# Antibody Fv design against a DUF2442 domain-containing protein

The target is a DUF2442 domain-containing protein from Gammaproteobacteria.

Target sequence: MKLKCFEHLEGYRFMLTFENGEIKQADLQELIGAYVAPDALSTARINPEWECLEFNDGMVDIEPKTLYRYATAAESRQAA

Starting Fv: VH: EVQLLESGGGLVQPGGSLRLSCAASGFTIDDYHTAWVRQAPGKGLEWVSLLKRHSGRAYYADSVKGRFTISRDNSKNTLFLQMNRLRVEDTAVYFCVRANDDLGLAFDLWGRGTLVTVSS VL: DIQMTQSPSTLSASVGDRVTMTCRASQTVLRLLAWYQQKPGKAPKLLIYQASNLASGIPSRFSGSGSGTEFTLTISSLQPDDVATYYCQQSYNLFTFGLGTKVEIK

This is the structural model for those sequences.
């Protein structure tokens, strides 16, 4: 499940739009907090070749399927 | 046994080229980031280049950009460093290393090194 | 580029002494800091990863601490086998090593 676009909200929270049209909000701190300081969150971009979310010039990347599963799990915890 | 084994070092004149090889055994090279680190005689350690797992995106230290190329051949489980337009200051022992995502990108596996001497 | 400053450059101590060396980064590296031991003529060996985690096979007399910009490697009781040069290395923004701390026995 590839990432189509994103919006950085506040802190580590992102709004994520997937290629299937689903839109999910997730706090990415558990995935990237050990590798990306708050002031480096503005380096977020979608890699044009692999369509993954990356930070720090691509040194930190999240596989699209991992991001989708994480965001889906985060959505379920919010609904409970 | 998990190991990295470098080869291809030697004596070369300034402006020359060399190709270093690093054979990986006991693990699949494509599953890890791999890199080159060098150490000039009597000096400290200097990172040279990194090749990311899977994607194969390459990163270089400023001192070698445009002159060195990192690559791998997954069918041979081997990492390469093509060194062009060599300078005297490139003289060093070159270590092949593995960078481990689970360890915060620490270099958890080192080869024994291969010596490159650039001298007229 | 993130600069890594190690101190002292040379450290002399007796067998059994508690030895402490420091590493400072020019900007935060979070906890993405590793320590390596290198003996003459040998490749470096990973001691500590992510600031404080002991690498596999490393004696428990080695420990690391710190986060952000200041880090410490401690040898609780110096042994003859610990004579070496110790390097810190950040992995937050590419990779930078310190210049090393050489540990000697008096």
């Amino acid at each position: 499940m590839k990432l189509k676009c994103f919006e950085h909200l506040e802190g580590y929270r992102f709004m994520l739009t997937f290629e299937n049209g689903e839109i999910k909000q997730a706090d990415l701190q558990e995935l990237i907090g050990a590798y990306v300081a708050p002031d480096a969150l503005s380096t977020a971009r979608i890699n044009p070749e692999w369509e993954c979310l990356e930070f720090n010039d691509g040194m930190v990347d999240i596989e699209p399927k991992t991001l989708y599963r994480y965001a889906t799990a985060a959505e379920s915890r919010q609904a409970a | 046994e998990v190991q990295l084994l470098e080869s291809g070092g030697g004596l070369v004149q300034p402006g020359g080229s060399l190709r270093l090889s690093c054979a990986a055994s006991g693990f699949t090279i494509d599953d890890y980031h791999t890199a080159w680190v060098r150490q000039a005689p009597g000096k400290g350690l200097e990172w040279v280049s990194l090749l990311k797992r899977h994607s194969g995106r390459a990163y270089y230290a400023d001192s070698v950009k445009g002159r060195f190329t990192i690559s791998r051949d997954n069918s041979k489980n081997t990492l390469f460093l093509q060194m062009n337009r060599l300078r005297v200051e490139d003289t060093a022992v070159y270590f092949c290393v593995r960078a481990n995502d689970d360890l915060g990108l620490a270099f958890d596996l080192w080869g024994r090194g291969t010596l490159v001497t650039v001298s007229s | 580029d993130i600069q890594m400053t190690q101190s002292p450059s040379t450290l002399s101590a007796s067998v059994g002494d508690r030895v402490t060396m420091t590493c400072r980064a020019s900007q935060t590296v979070l906890r993405l800091l590793a320590w390596y031991q290198q003996k003459p003529g040998k490749a470096p060996k990973l001691l500590i990863y992510q600031a404080s985690n002991l690498a596999s096979g490393i004696p428990s007399r080695f420990s690391g601490s710190g986060s952000g910009t200041e880090f410490t490697l401690t040898i609780s009781s110096l042994q003859p086998d610990d004579v070496a040069t110790y390097y810190c290395q950040q992995s937050y923004n590419l990779f930078t090593f310190g210049l090393g701390t050489k540990v000697e026995i008096k």

Every structure and binding effect described here comes from computation, not measurement.

## CDR-H2 and the acidic patch

The first mutant is HC R57D (HC and LC are the binder's heavy and light chains, each numbered sequentially). The arginine forms salt bridges with target E54 and D57 and hydrogen-bonds to the latter's backbone. Predicted affinity falls sharply. The model finds no reliable binding mode, probably because the aspartate faces like charges.

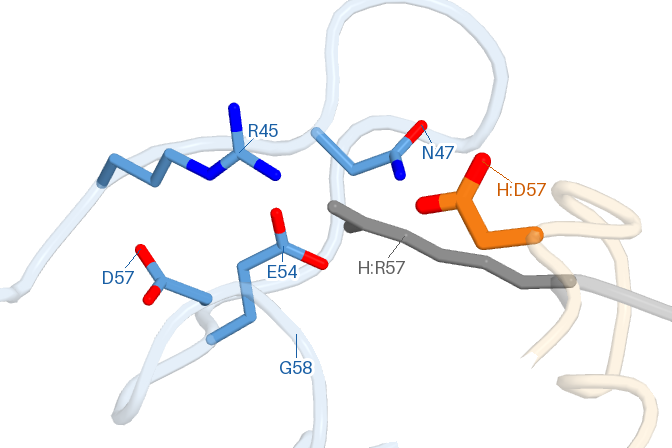
HC R57D near target E54, D57 and G58, with the old side chain gray, the new one orange and target residues blue. In every panel, a dashed line is a polar contact in that particular model; only those that persist from model to model count as bonds in the text.

HC R53K changes an arginine with no lasting target contact. Predicted affinity holds level. The lysine makes no stable contact either, and the starting design remains the template, the best design so far.

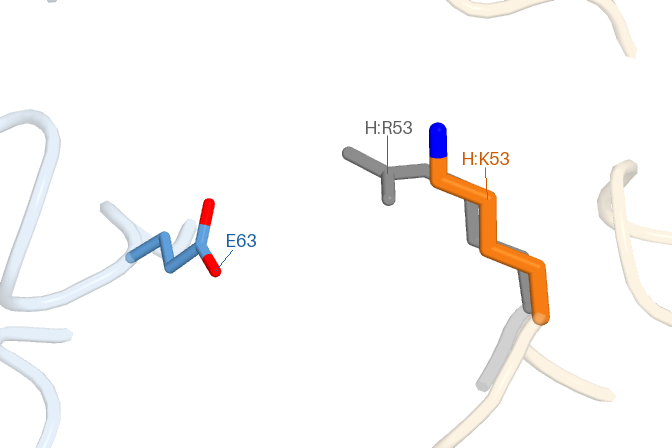
HC R53K with target E63.

## Around target M59 and Y35

LC L94I reshapes a CDR-L3 leucine that rests against target M59. By the model, this mutant is about as likely to bind, and it is not kept. Isoleucine only grazes the methionine, suggesting that close packing here matters little.

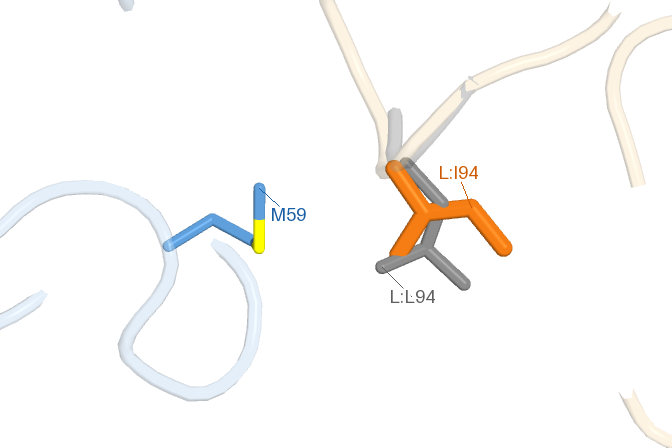
LC L94I with target M59.

In CDR-L1, LC L32Y replaces a leucine lying against target Y35. The swap is computed to be strongly unfavorable. No dependable complex emerges, perhaps because the larger ring cannot fit beside the target loop.

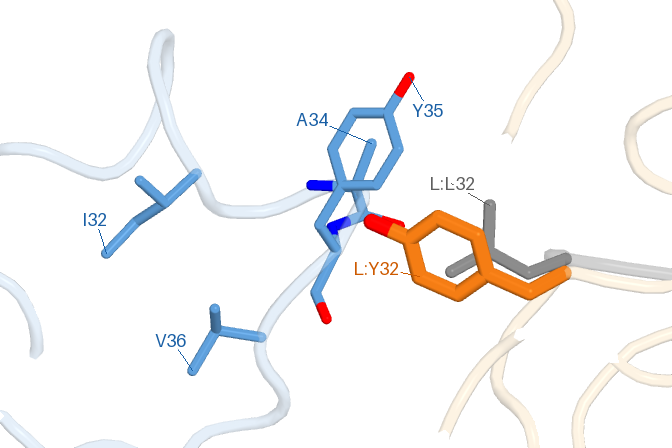
LC L32Y, overlaid on the earlier design's pose, with target A34, Y35 and V36.

The next mutant combines HC K52L, HC D101T and LC L30R. The lysine pairs with target D61 and hydrogen-bonds to the backbone of target G58 and M59. The aspartate's backbone bonds to target Y35, and the leucine covers target Y35, V36 and A37. Predicted affinity drops steeply, leaving the template unchanged. The model cannot place this Fv with confidence. Losing the lysine's bonds or putting charge on a nonpolar patch could be responsible, but the swaps are not tested separately.

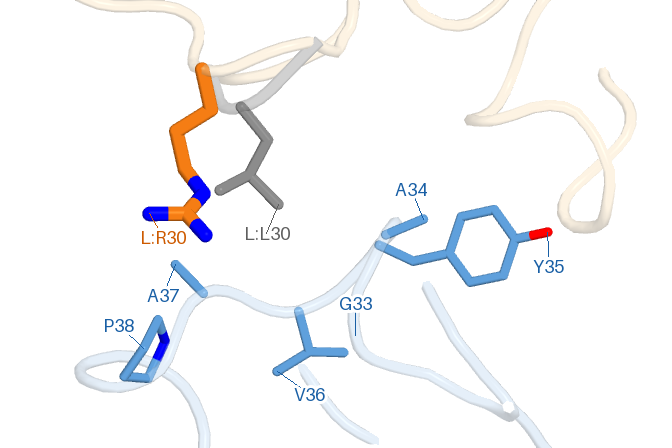
LC L30R beside the target loop from G33 to P38.

## CDR-L3 and the surface around target W50

LC N93Y alters an asparagine that has no consistent partner on the target. The mutant is more likely to bind, by the model, and becomes the template. Tyrosine lies against target N56, D57 and M59, so the gain probably comes from new packing at a previously idle position.

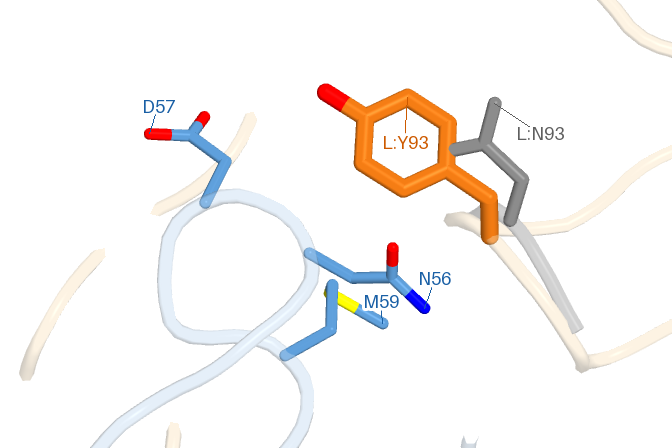
LC N93Y with target N56, D57 and M59.

HC S55R, HC D101E and LC L33V arrive together. In this template the serine contacts target W50, the aspartate only brushes target Y35, and the leucine has no regular contact. Predicted affinity rises, and all three swaps carry forward.

HC R55 keeps the W50 contact and adds salt bridges to target D61 and E63, while the other two positions engage the target no more than before. LC Y93 also gains a hydrogen bond to target D57. Charge pairing is a plausible contributor, though no swap can be credited alone.

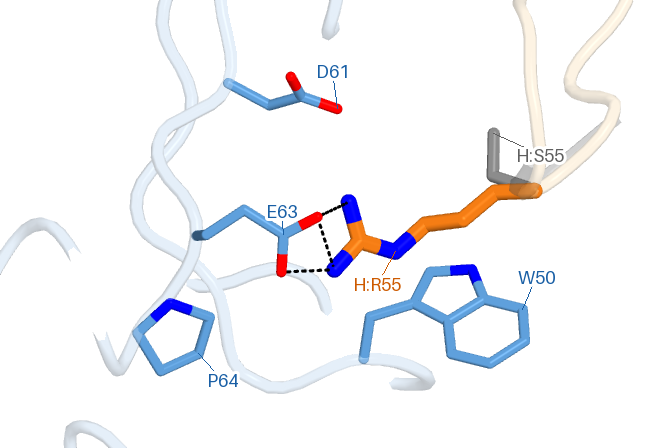
HC S55R with target W50, D61 and E63.

Another mutant joins LC T28I, Y92H and Y93H. LC T28 skims target A37. LC Y92 spans target Y35, V36 and A37, bonding to the A37 backbone, while LC Y93 contacts target N56, D57 and M59. The combination is computed to be highly unfavorable and is dropped.

Isoleucine still skims target A37, but LC H92 retains only the A37 contacts and LC H93 just reaches target N56. HC R55 also loses its bridge to target D61. The smaller, more polar rings probably cover too little surface, although their separate effects are unknown.

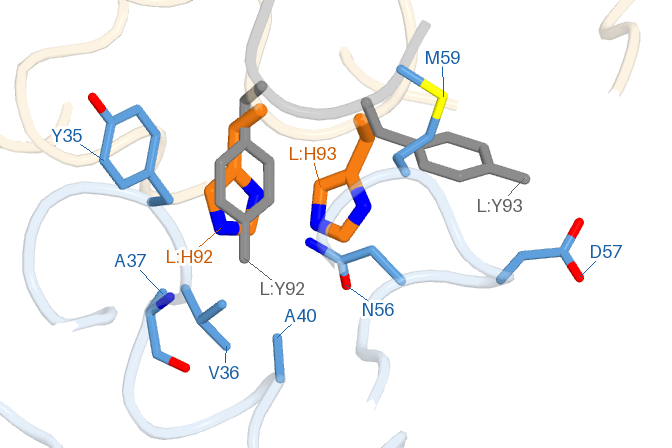
LC Y92H and Y93H with target Y35, V36, A37, N56, D57 and M59.

## CDR-H3 and the interface tyrosines

HC L105M exchanges a leucine in marginal contact with target M59. Predicted affinity is essentially unchanged, so the template stands. Methionine finds no stable partner. HC R55 gains a backbone hydrogen bond with target W50 but loses both salt bridges, which hints that they are dispensable.

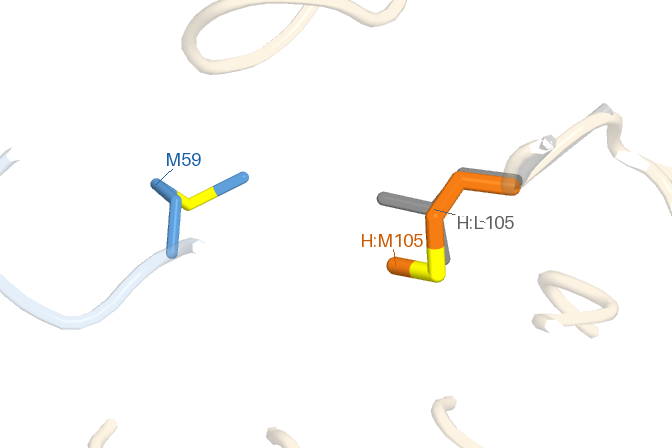
HC L105M with target M59.

LC Y92S removes the ring lying along target Y35, V36 and A37. By the model, the mutant is less likely to bind. Serine only brushes target Y35 and N56. In addition, LC Y93 lets go of target D57, and HC R55 loses its bridge to target D61. The ring, which stays in the template, may both cover the loop and steady its neighbor.

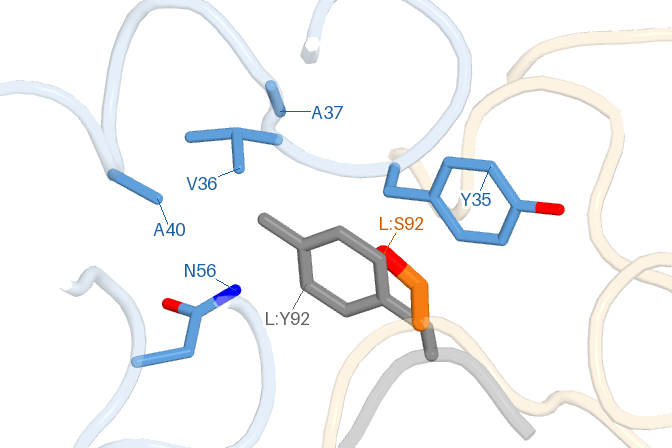
LC Y92S with target Y35, V36, A37 and N56.

HC Y59F takes the hydroxyl from a tyrosine that touches target M59 and hydrogen-bonds to the backbone of target D57, G58 and M59. The swap is computed to be roughly neutral and is not adopted. Phenylalanine sits against target G58 and M59 without those bonds, and HC R57 loses its bridge to target D57. The contacts do not explain why this costs so little.

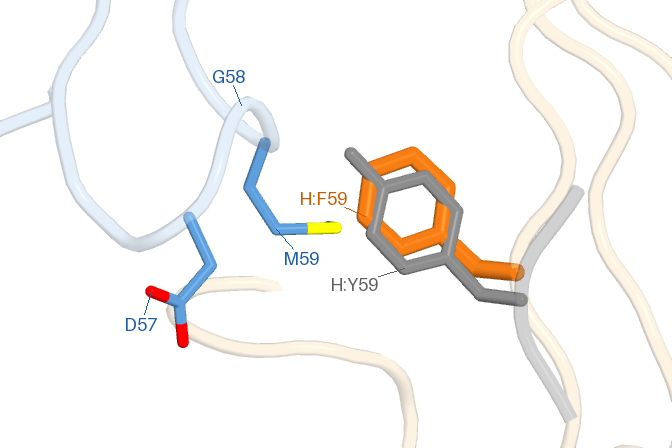
HC Y59F with target D57, G58 and M59.

HC L105R revisits the leucine at the edge of target M59. Predicted affinity rises, making this the new template. Arginine contacts target Y35 and M59 and hydrogen-bonds to the M59 backbone, although HC R55 loses its bridge to target D61 and LC L94 loosens from target M59. Length combined with a hydrogen-bond donor probably supplies what leucine and methionine lack.

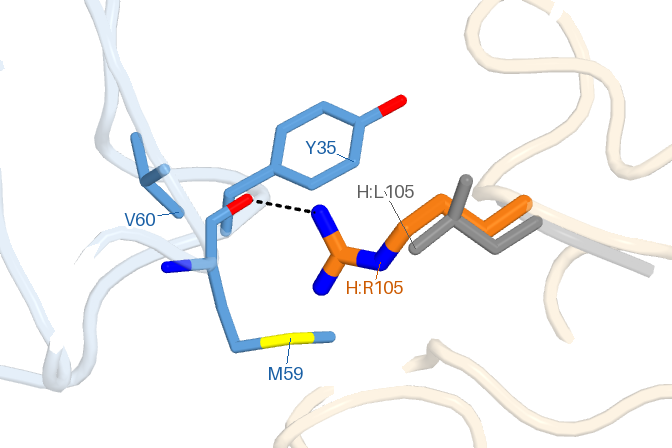
HC L105R with target Y35, M59 and V60.

LC Y92F trims a tyrosine that now hydrogen-bonds to target N56, besides its contacts from target Y35 to A37. This mutant is far less likely to bind, by the model, and is discarded. No trustworthy pose results. The hydroxyl may anchor the ring, but it is unclear why serine, on the previous template, costs less.

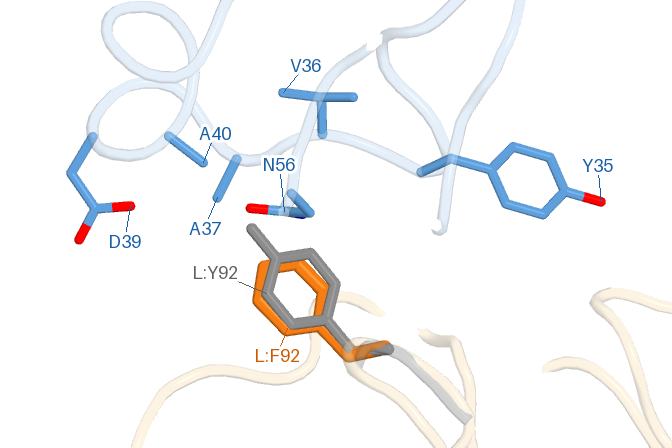
LC Y92F, overlaid on the earlier design's pose, with target Y35, A37, D39 and N56.

## Beside target D57 and M59

HC R57K shortens the side chain that bridges target E54 and D57. Predicted affinity scarcely moves, and arginine stays. Lysine keeps the salt bridge and backbone bond to target D57, but misses target E54 and approaches the like-charged target R45. Considered alongside the aspartate mutant, this suggests that positive charge matters more than exact shape.

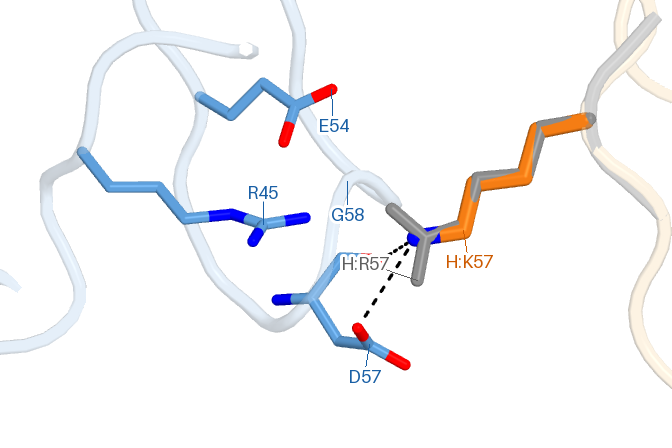
HC R57K with target R45, E54 and D57.

LC L94D puts an acid in place of a leucine now only lightly touching target M59. The computed effect is negligible, and the template is retained. Aspartate makes no lasting contact, while LC F95 gains packing with target M59 and HC L50 loses it. The position appears peripheral.

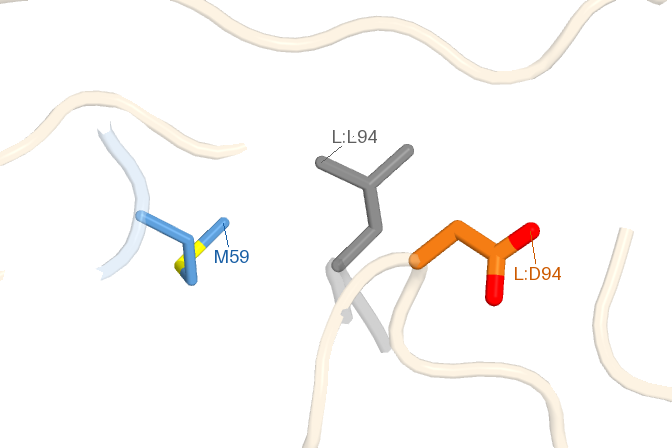
LC L94D with target M59.

## The whole interface

The best design carries HC S55R, D101E and L105R with LC L33V and N93Y. Its predicted affinity is far above that of the start, and its interface is modelled with confidence.

Final Fv: VH: EVQLLESGGGLVQPGGSLRLSCAASGFTIDDYHTAWVRQAPGKGLEWVSLLKRHRGRAYYADSVKGRFTISRDNSKNTLFLQMNRLRVEDTAVYFCVRANEDLGRAFDLWGRGTLVTVSS VL: DIQMTQSPSTLSASVGDRVTMTCRASQTVLRLVAWYQQKPGKAPKLLIYQASNLASGIPSRFSGSGSGTEFTLTISSLQPDDVATYYCQQSYYLFTFGLGTKVEIK

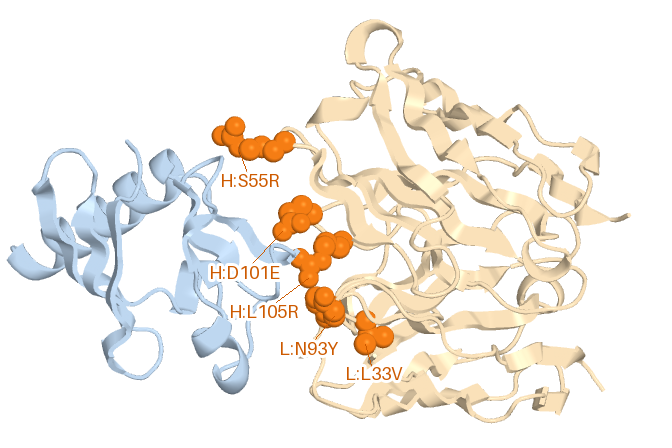
The final complex, with the target pale blue, the binder pale orange and side chains that differ from the start as orange spheres.

Along the target loop from Y35 to A37, the predictions favor tyrosine at LC 92, with both ring and hydroxyl, supported by leucines at LC 30 and 32. Around target D57 and M59, they favor tyrosine at LC 93 and a long hydrogen-bond donor, arginine, at HC 105. The target's acids suit a positive side chain at HC 57, and probably HC K52 and R55, though those two positions are changed only in combinations.

HC 53, HC 59 and LC 94 tolerate the swaps tried. The predictions argue against an acid at HC 57, a bulky ring at LC 32, and replacing LC Y92.